A designed minibinder against a PNPOx-like domain from Actinomycetota

The target is a pyridoxamine 5'-phosphate oxidase N-terminal domain-containing protein from Actinomycetota, and the sequence used here may be only one domain of it. The family is named after an enzyme that makes the active form of vitamin B6.

Target sequence: MNAPRVEQPVMPGYGVETPEWRGLPWEWAAERLVGTRNYWVVTASATGQPHSLPVWGVWHDAEQRFMFSCAHGSKKARNLASNPQMAFTNDDTVECVSVQGTAALVAEPARLSEWVDRYVAKYGAEVGPELGDFVRQNAVYEVTPSLAFSVIERADEFATRATRWRFAP

The site combines greasy and charged surface. On the greasy side, the target offers V127, L131 and F134 from its helices, L53, P54 and V55 from a strand, and W56 and A71 from loops. Around these lie polar and charged groups: R37, N38, G73, S74, K75, K76, E130, Q137 and N138. A binder therefore has to fill hydrophobic ground in the middle and answer positive charge at the K75/K76 edge.

The binder is a minibinder of 63 residues, built mostly from helices.

Starting design: MGKFEALLQLMEYLADPGKIKKAHKLFQEIKKKEKDDPNVIFLAYTILFDHVDGPEKEEVLKN

Predicted complex (target, then binder):
């Protein structure tokens, strides 16, 4: 999987179109996505009502896919059934990584097992051996990213390091 | 009932409007039993917030 394309953002009036601009490599964002314990997930109803809640999840960088789970009857599940568009972010607003894309239920058993194994590898030591069975009984979503964005909230890096990453369709 | 079984039961009660009071009671039992496990508490609160909105949410959280 090739790294997503690095783009200079267009932010009129914020000084981002500076000749000193040096885009962040995808590896910078990937480290933060991999290293995040709790992600914010934003979904929206069919009419656009947003819903934001933290989740546990897994970024698999080699595949460029994100996984999370929730209850089948949850608001996240209901929103995604009618509107698959969503976003997720890491938990650091100073070095933020915001990713938008589409979520789909994981239905194929082998793919589900791959995701459950990764999830248990990330969280299982803290919560015990039944975590995998718990997750398998929930809705498991796989997110295909389309676009990611970062700013660094430090004066010498805000304009020069603001970065957009575009994923291949 | 183990901790994950309790969380699954909470999800089941929350999916049924007729069992919201049972959901409330179970949530309080999970809070009491698991008060020293922040992972279970996180999961329980996020399950609750992801189902309950408005007056139902306020009633469950108050008790």
């Amino acid at each position: 999987m090739n790294a997503p394309r690095v783009e200079q953002p267009v932010m009129p009036g914020y000084g981002v179109e500076t000749p000193e601009w040096r885009g962040l490599p995808w590896e910078w964002a990937a480290e933060r996505l991999v290293g995040t314990r709790n992600y914010w997930v934003v979904t929206a109803s069919a009419t656009g009502q947003p819903h934001s809640l933290p989740v546990w999840g897994v970024w698999h960088d080699a595949e460029q896919r994100f996984m999370f789970s929730c209850a089948h009857g949850s608001k996240k599940a209901r929103n995604l059934a009618s509107n698959p568009q969503m976003a997720f972010t890491n938990d650091d607003t100073v070095e933020c990584v915001s990713v938008q894309g589409t979520a789909a239920l994981v239905a194929e058993p082998a793919r589900l097992s791959e995701w459950v194994d990764r999830y248990v590898a990330k969280y299982g030591a803290e919560v015990g051996p039944e975590l995998g069975d718990f997750v398998r009984q929930n809705a498991v979503y796989e997110v295909t990213p389309s676009l990611a964005f970062s700013v660094i909230e430090r004066a010498d890096e805000f304009a020069t390091r603001a970065t957009r990453w575009r994923f291949a369709p | 009932m183990g901790k994950f079984e309790a969380l699954l039961q909470l999800m089941e009660y929350l999916a049924d409007p007729g069992k919201i009071k049972k959901a409330h009671k179970l949530f309080q039992e999970i809070k009491k039993k698991e008060k020293d496990d922040p992972n279970v508490i996180f999961l329980a609160y996020t399950i609750l917030f992801d189902h309950v909105d408005g007056p139902e949410k306020e009633e469950v959280l108050k008790n």

Two of its helices do the work. On helix 1, the side chain of K3 hydrogen-bonds to the backbone of the target's V127, F4 sits against V127, E130, L131 and F134, L7 and L8 lean on F134, with L8 also reaching Q137, and M11 covers A71, F134 and N138. On helix 3, N39 hydrogen-bonds to R37 and touches W56 and V127, F42 covers N38, P54, V55 and W56, L43 meets W56, and F49 meets L53. At the end of that helix, D50 forms a salt bridge with K76 and hydrogen bonds with S74 and the K75/K76 backbone, while H51 hydrogen-bonds to the backbone of G73. D53, in the loop that follows, pairs with K75.

Nobody has measured binding here: the structures and the effects described are all computed by a structure prediction model.

The first step combines four substitutions in the binder: F4→A, F42→L, F49→V and D50→E. The binder with this set is predicted to bind the target less avidly than the best design so far, which stays unchanged. F4, F42 and F49 supply much of the greasy contact, and D50 holds S74, K75 and K76. With all four replaced, the model no longer settles on a placement, so no new contacts can be read. A likely reason is the loss of hydrophobic bulk at three positions, though the share of each substitution is unknown.

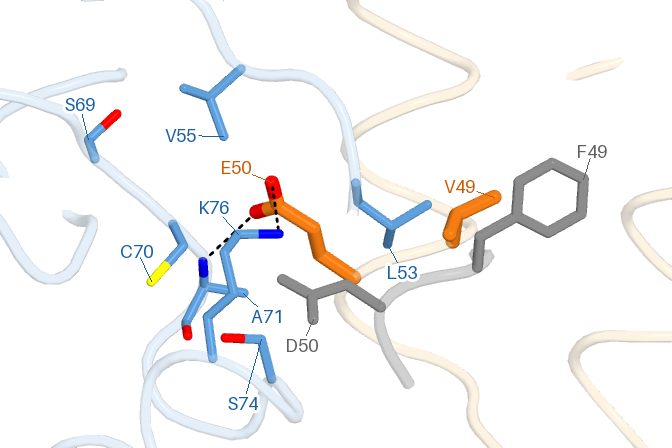
Close-up of D50→E and F49→V, with the old side chains in gray, the new ones in orange and the target's residues, including L53, V55, S74 and K76, in blue. These views use one predicted model apiece and draw its polar contacts as dashes; the text goes by what most predictions agree on, which may be fewer bonds.

The second step brings F4→N, N39→Y, T46→Y and F49→L. In terms of binding the target, this set presumably makes the binder inferior to the best design so far, and it is not kept. F4 covers the V127/L131/F134 patch, N39 bonds to R37, T46 has only marginal contact with L53 and P54, and F49 rests on L53. The variant's position on the target is uncertain. Asparagine is polar and a poor match for a greasy patch, which may contribute, but the four changes cannot be separated.

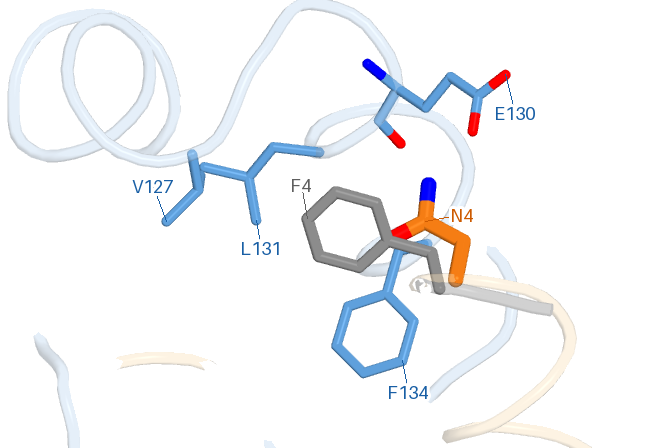
Close-up of F4→N, laid onto the earlier design's pose, with the target's V127, E130, L131 and F134.

The third step makes F4→M, L7→Y, L8→I and D53→L. Assuming the binder acquires these, the complex with the target is predicted to be less stable, so the best design so far stands. Three of the changes fall on the helix 1 face that meets F134, and the fourth removes the acid that pairs with K75. Again the model gives no dependable placement. Leucine cannot replace a salt bridge, which is one plausible cost among several.

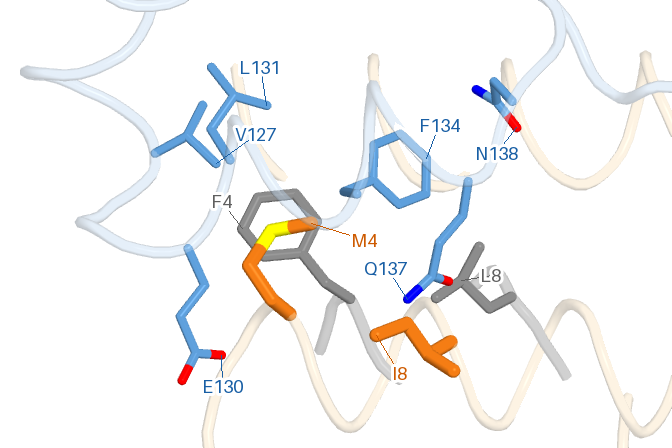
Close-up of F4→M and L8→I, with the target's V127, E130, L131, F134, Q137 and N138.

The fourth step is confined to helix 1: F4→Y and L7→I. As a variant of the best design so far, this one is predicted to be a weaker binder of the target, and neither change is carried forward. Both original side chains press on F134, and F4 also reaches V127, E130 and L131. Tyrosine keeps the aromatic ring but adds a hydroxyl, which may sit badly in a mostly greasy patch. The interface is not confidently modelled, so that remains a guess, and L7→I may share the blame.

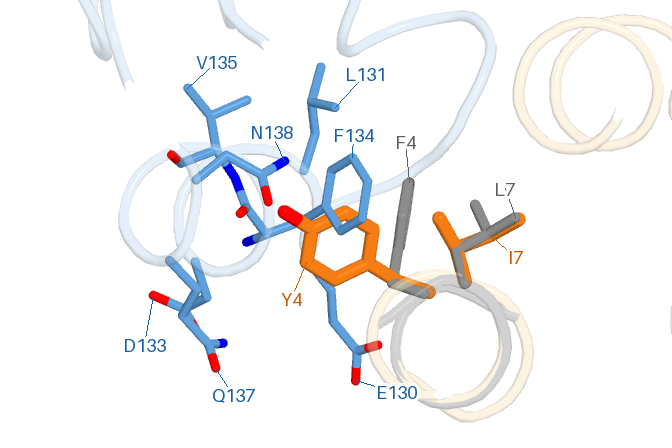
Close-up of F4→Y and L7→I, laid onto the earlier design's pose, with the target's E130, L131, F134 and Q137 among the residues drawn.

The fifth step takes F4→H, L7→M, L8→I and D50→G together. The binder with these substitutions should, by prediction, bind the target less avidly than the best design so far, which is retained. Besides altering three helix 1 contacts around F134, the set strips the side chain from D50, and with it the means to form a salt bridge with K76 or to hydrogen-bond to S74. Loss of that charge is a reasonable suspect, but the model offers no reliable pose to test it against.

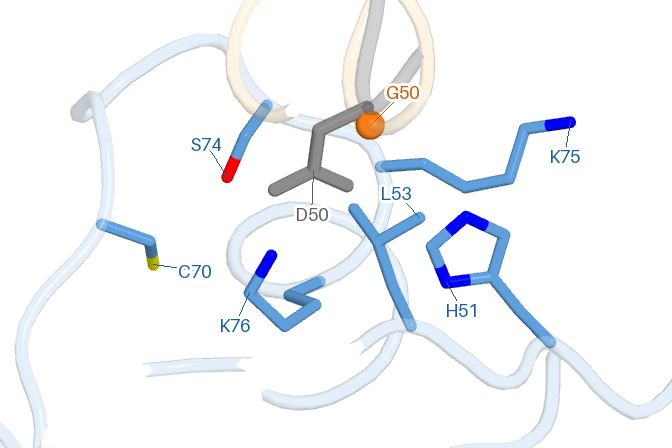
Close-up of D50→G, laid onto the earlier design's pose, with the target's L53, S74, K75 and K76 among the residues drawn.

The sixth step is a single substitution, M11→Q. In terms of binding the target, it presumably leaves the binder on par with the best design so far, and it is not adopted. M11 lies against A71, F134 and N138. Q11 stays against A71, gives up F134 and gains a hydrogen bond to N138. Elsewhere F42 loses N38, and H51 loses its packing on G73 and S74. The new polar contact probably offsets the lost greasy ones.

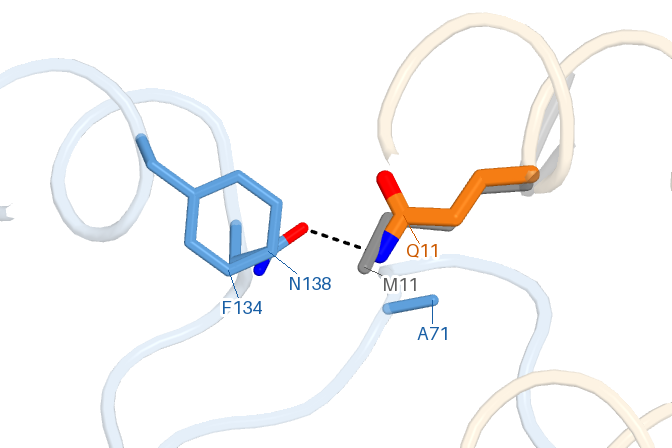
Close-up of M11→Q, with the target's A71, F134 and N138.

The seventh step combines F4→L, L8→Y, F42→L and D50→E. Assuming the binder acquires them, the complex is predicted to be less stable, and the best design so far is unchanged. F4 and F42 both give up aromatic rings, L8 trades a compact side chain for a bulky one beside F134 and Q137, and D50 keeps its charge on a longer arm. No trustworthy arrangement emerges. Reduced aromatic cover over the greasy patches may be part of the cause, but nothing here isolates it.

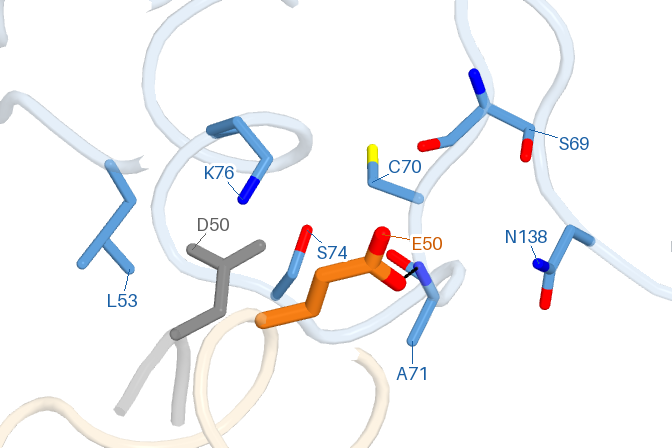
Close-up of D50→E, with the target's L53, A71, S74 and K76 among the residues drawn.

The eighth step pairs E12→D with H51→F. As a variant of the best design so far, this one is predicted to be a stronger binder of the target, and both changes are carried forward. Position 12, on helix 1, has no steady target contact before or after. H51 hydrogen-bonds to the backbone of G73 and packs on G73 and S74; F51 loses that bond, keeps the packing and adds A71. The larger hydrophobic surface of phenylalanine may explain the gain, although E12→D was never separated from it.

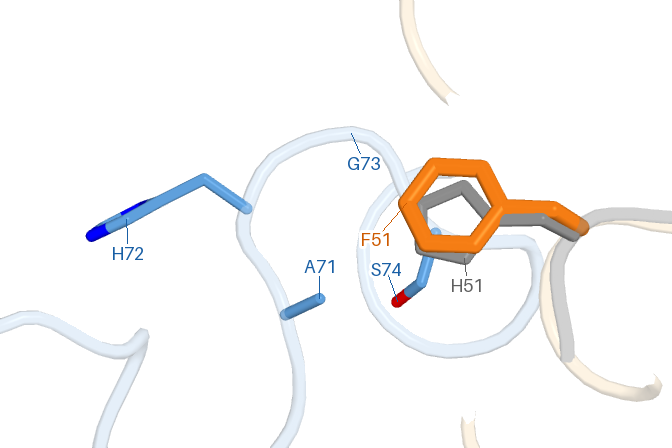
Close-up of H51→F, with the target's A71, H72, G73 and S74.

The ninth step adds H24→K, E34→Y, A44→L and V52→K. The binder with these four is predicted to bind the target far more avidly than the best design so far, and all of them are kept. Yet none of the positions, two on helix 2, one on helix 3 and one in the following loop, steadily touches the target before or after. The contacts therefore do not explain the improvement. An effect on the binder's own fold is possible, but no single substitution can be credited.

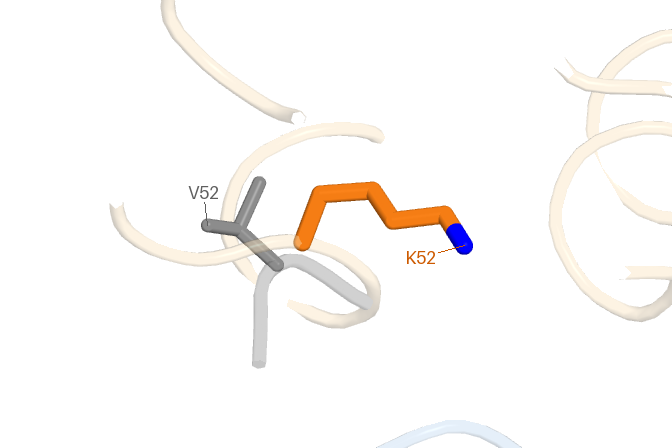
Close-up of V52→K, which has no target residue close enough to be drawn.

The tenth step applies M11→Q, D12→E, F51→I and K52→V, the second and last of which restore original residues. In terms of binding the target, the set presumably makes a binder on par with the best design so far, which is kept. Q11 again exchanges F134 for a hydrogen bond to N138. I51 retains only S74, losing A71 and G73, and D50 loses its hydrogen bond to S74. Isoleucine is still hydrophobic, which may soften the loss of the ring.

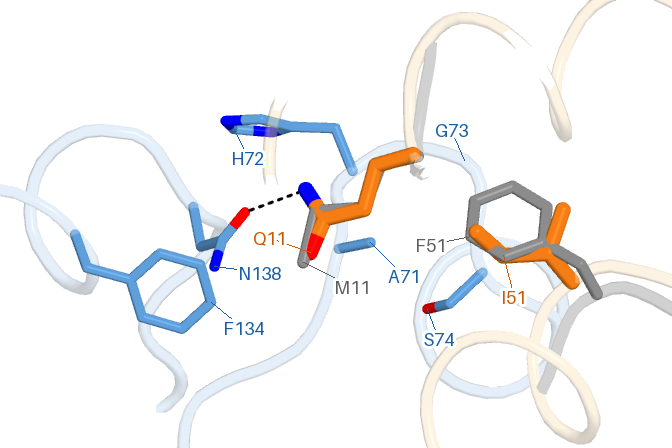
Close-up of F51→I and M11→Q, with the target's A71, G73, S74, F134 and N138 among the residues drawn.

The eleventh step repeats M11→Q, D12→E and K52→V, now with I41→Q and with F51 left in place. Assuming the binder acquires this set, the complex is predicted to be less stable, and none of it is kept. Q11 makes its usual exchange, and positions 12, 41 and 52 have no steady target contact. Since the three shared changes held level in the previous step, I41→Q is the likeliest culprit. Putting a polar side chain in place of a greasy one on helix 3 might disturb the binder itself, though the contacts do not show it.

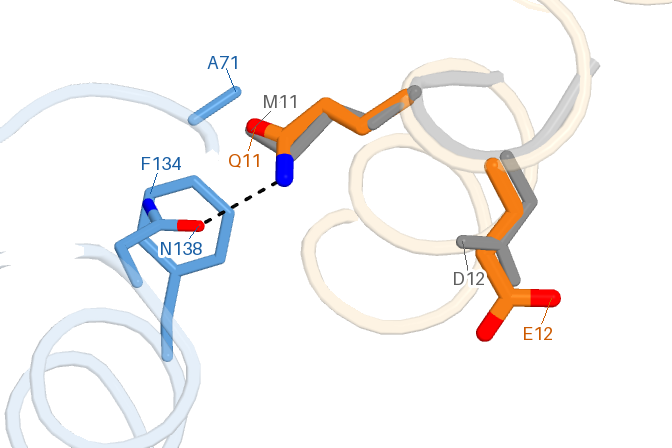
Close-up of M11→Q and D12→E, with the target's A71, F134 and N138.

The twelfth step combines F4→N, L7→M, L8→T and L43→Y. As a variant of the best design so far, this is predicted to be a much weaker binder of the target, and it is set aside. F4, L7 and L8 together cover the F134 region, and L43 meets W56. The model loses its confident placement altogether. Two polar replacements, N4 and T8, on a hydrophobic face probably hurt, but the portion due to each change is unresolved.

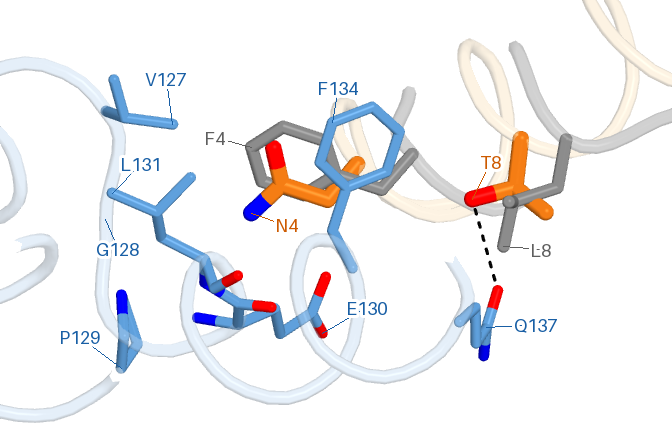
Close-up of F4→N and L8→T, with the target's V127, L131, F134 and Q137 among the residues drawn.

The thirteenth step makes M11→Q, K21→D, F51→S and K52→I. The binder with these is predicted to bind the target less avidly than the best design so far, which stands. S51 loses A71, G73 and S74 and is left with a marginal contact to K75, while D50 loses its hydrogen bond to S74. There are gains too: I52 packs on K75 and R78, and the binder's E56 forms a salt bridge with K75. These seem not to compensate for the small, polar serine at 51, though K21→D may also matter.

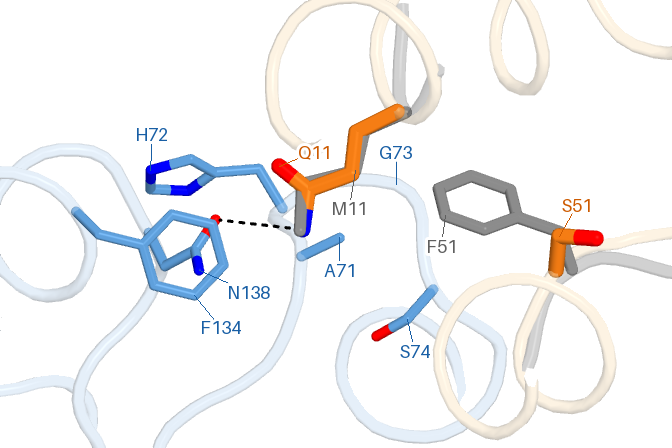
Close-up of M11→Q and F51→S, with the target's A71, G73, S74, F134 and N138 among the residues drawn.

The fourteenth step is K57→V alone, on helix 4. In terms of binding the target, it presumably makes the binder superior to the best design so far, and it is carried forward. Neither the lysine nor the valine has a steady contact with the target. Here the credit clearly belongs to one substitution, but the interface gives no reason for it.

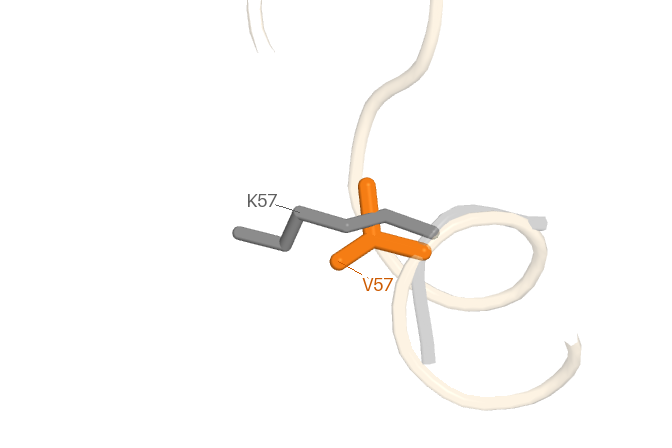
Close-up of K57→V, which has no target residue close enough to be drawn.

The fifteenth step brings K3→R, L8→I, F49→L and F51→L. Assuming the binder acquires these, the complex is predicted to be less stable, and the set is dropped. Most contacts survive: R3 keeps the bond to the V127 backbone and adds a salt bridge with E130, I8 still meets F134 and Q137, and L49 stays on L53 while its backbone hydrogen-bonds to K75. L51, however, loses G73. Losing two aromatic rings may outweigh the gains, but the contacts only partly account for the result.

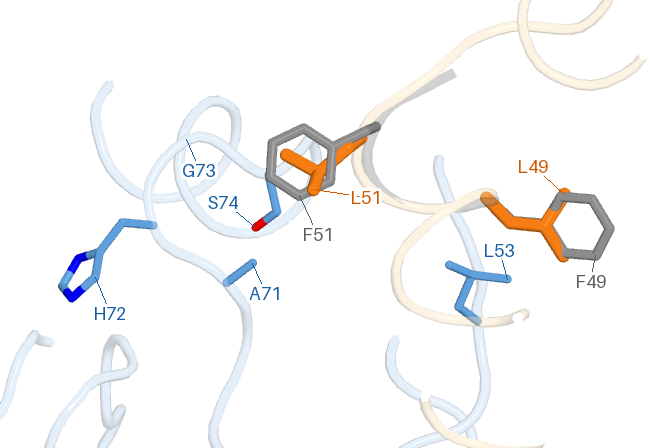
Close-up of F51→L and F49→L, with the target's L53, A71, G73 and S74 among the residues drawn.

The sixteenth step is F4→I alone. As a variant of the best design so far, it is predicted to be a much weaker binder of the target, and F4 stays. I4 keeps E130 and F134 but loses V127 and L131, and the neighboring L7 lets go of F134. Isoleucine is hydrophobic but smaller and has no ring, so it probably covers too little of the patch.

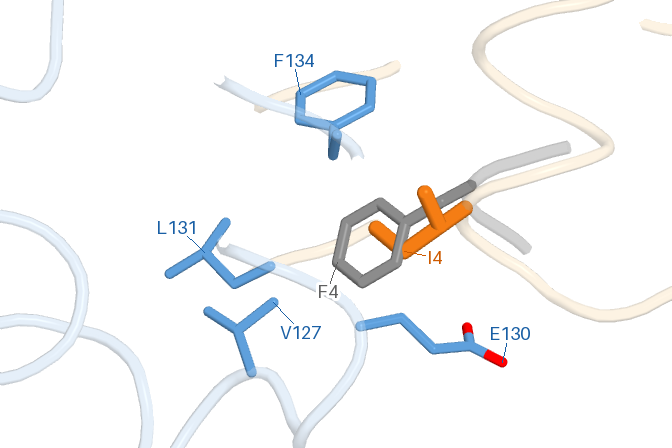
Close-up of F4→I, with the target's V127, E130, L131 and F134.

The best design overall is therefore the one reached with K57→V. It carries E12→D, H24→K, E34→Y, A44→L, H51→F, V52→K and K57→V, and is predicted to bind far better than the starting design, through a confidently modelled interface.

Final design: MGKFEALLQLMDYLADPGKIKKAKKLFQEIKKKYKDDPNVIFLLYTILFDFKDGPEVEEVLKN

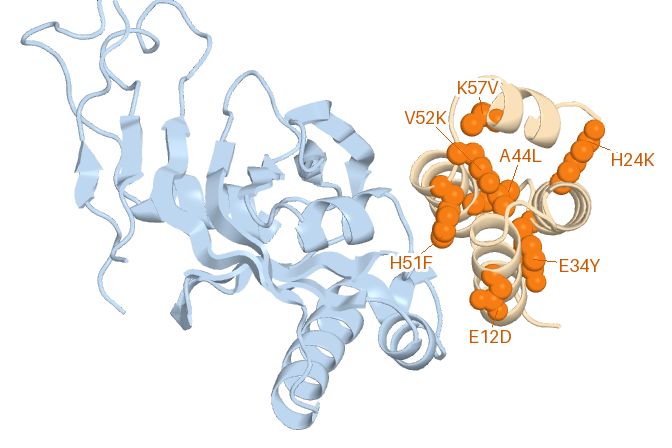
The whole final complex, with the target in pale blue, the binder in pale orange and the side chains that differ from the start as orange spheres.

What this target wants, as far as the predictions go, is a hydrophobic helix 1 face set against V127, L131 and F134. They favor phenylalanine at 4 most clearly: isoleucine alone costs a great deal, and every other replacement tried there came in a set that fared worse. Leucines at 7 and 8 belong to the same face and are best left alone, though their changes always came with others. Position 11 is more forgiving, since methionine and glutamine are predicted to serve equally well.

On helix 3, the predictions favor keeping F42, L43 and F49 against the P54/W56 and L53 surfaces, and N39 near R37, with the caution that none was tested singly. At 51 they lean toward a large hydrophobic side chain, best as phenylalanine; isoleucine held level in one set, while leucine and serine appeared in sets that did worse. Acids at 50 and 53 suit the lysines at K75 and K76, and no set that altered either did well. Even glutamate at 50, which keeps the charge, appeared only in losing company.

The things to avoid are polar or undersized side chains on the greasy face, and the loss of acids beside the lysines. Positions away from the interface deserve attention too: K57→V helps on its own, and the set at 24, 34, 44 and 52 brings a large predicted gain, for reasons the contacts do not reveal.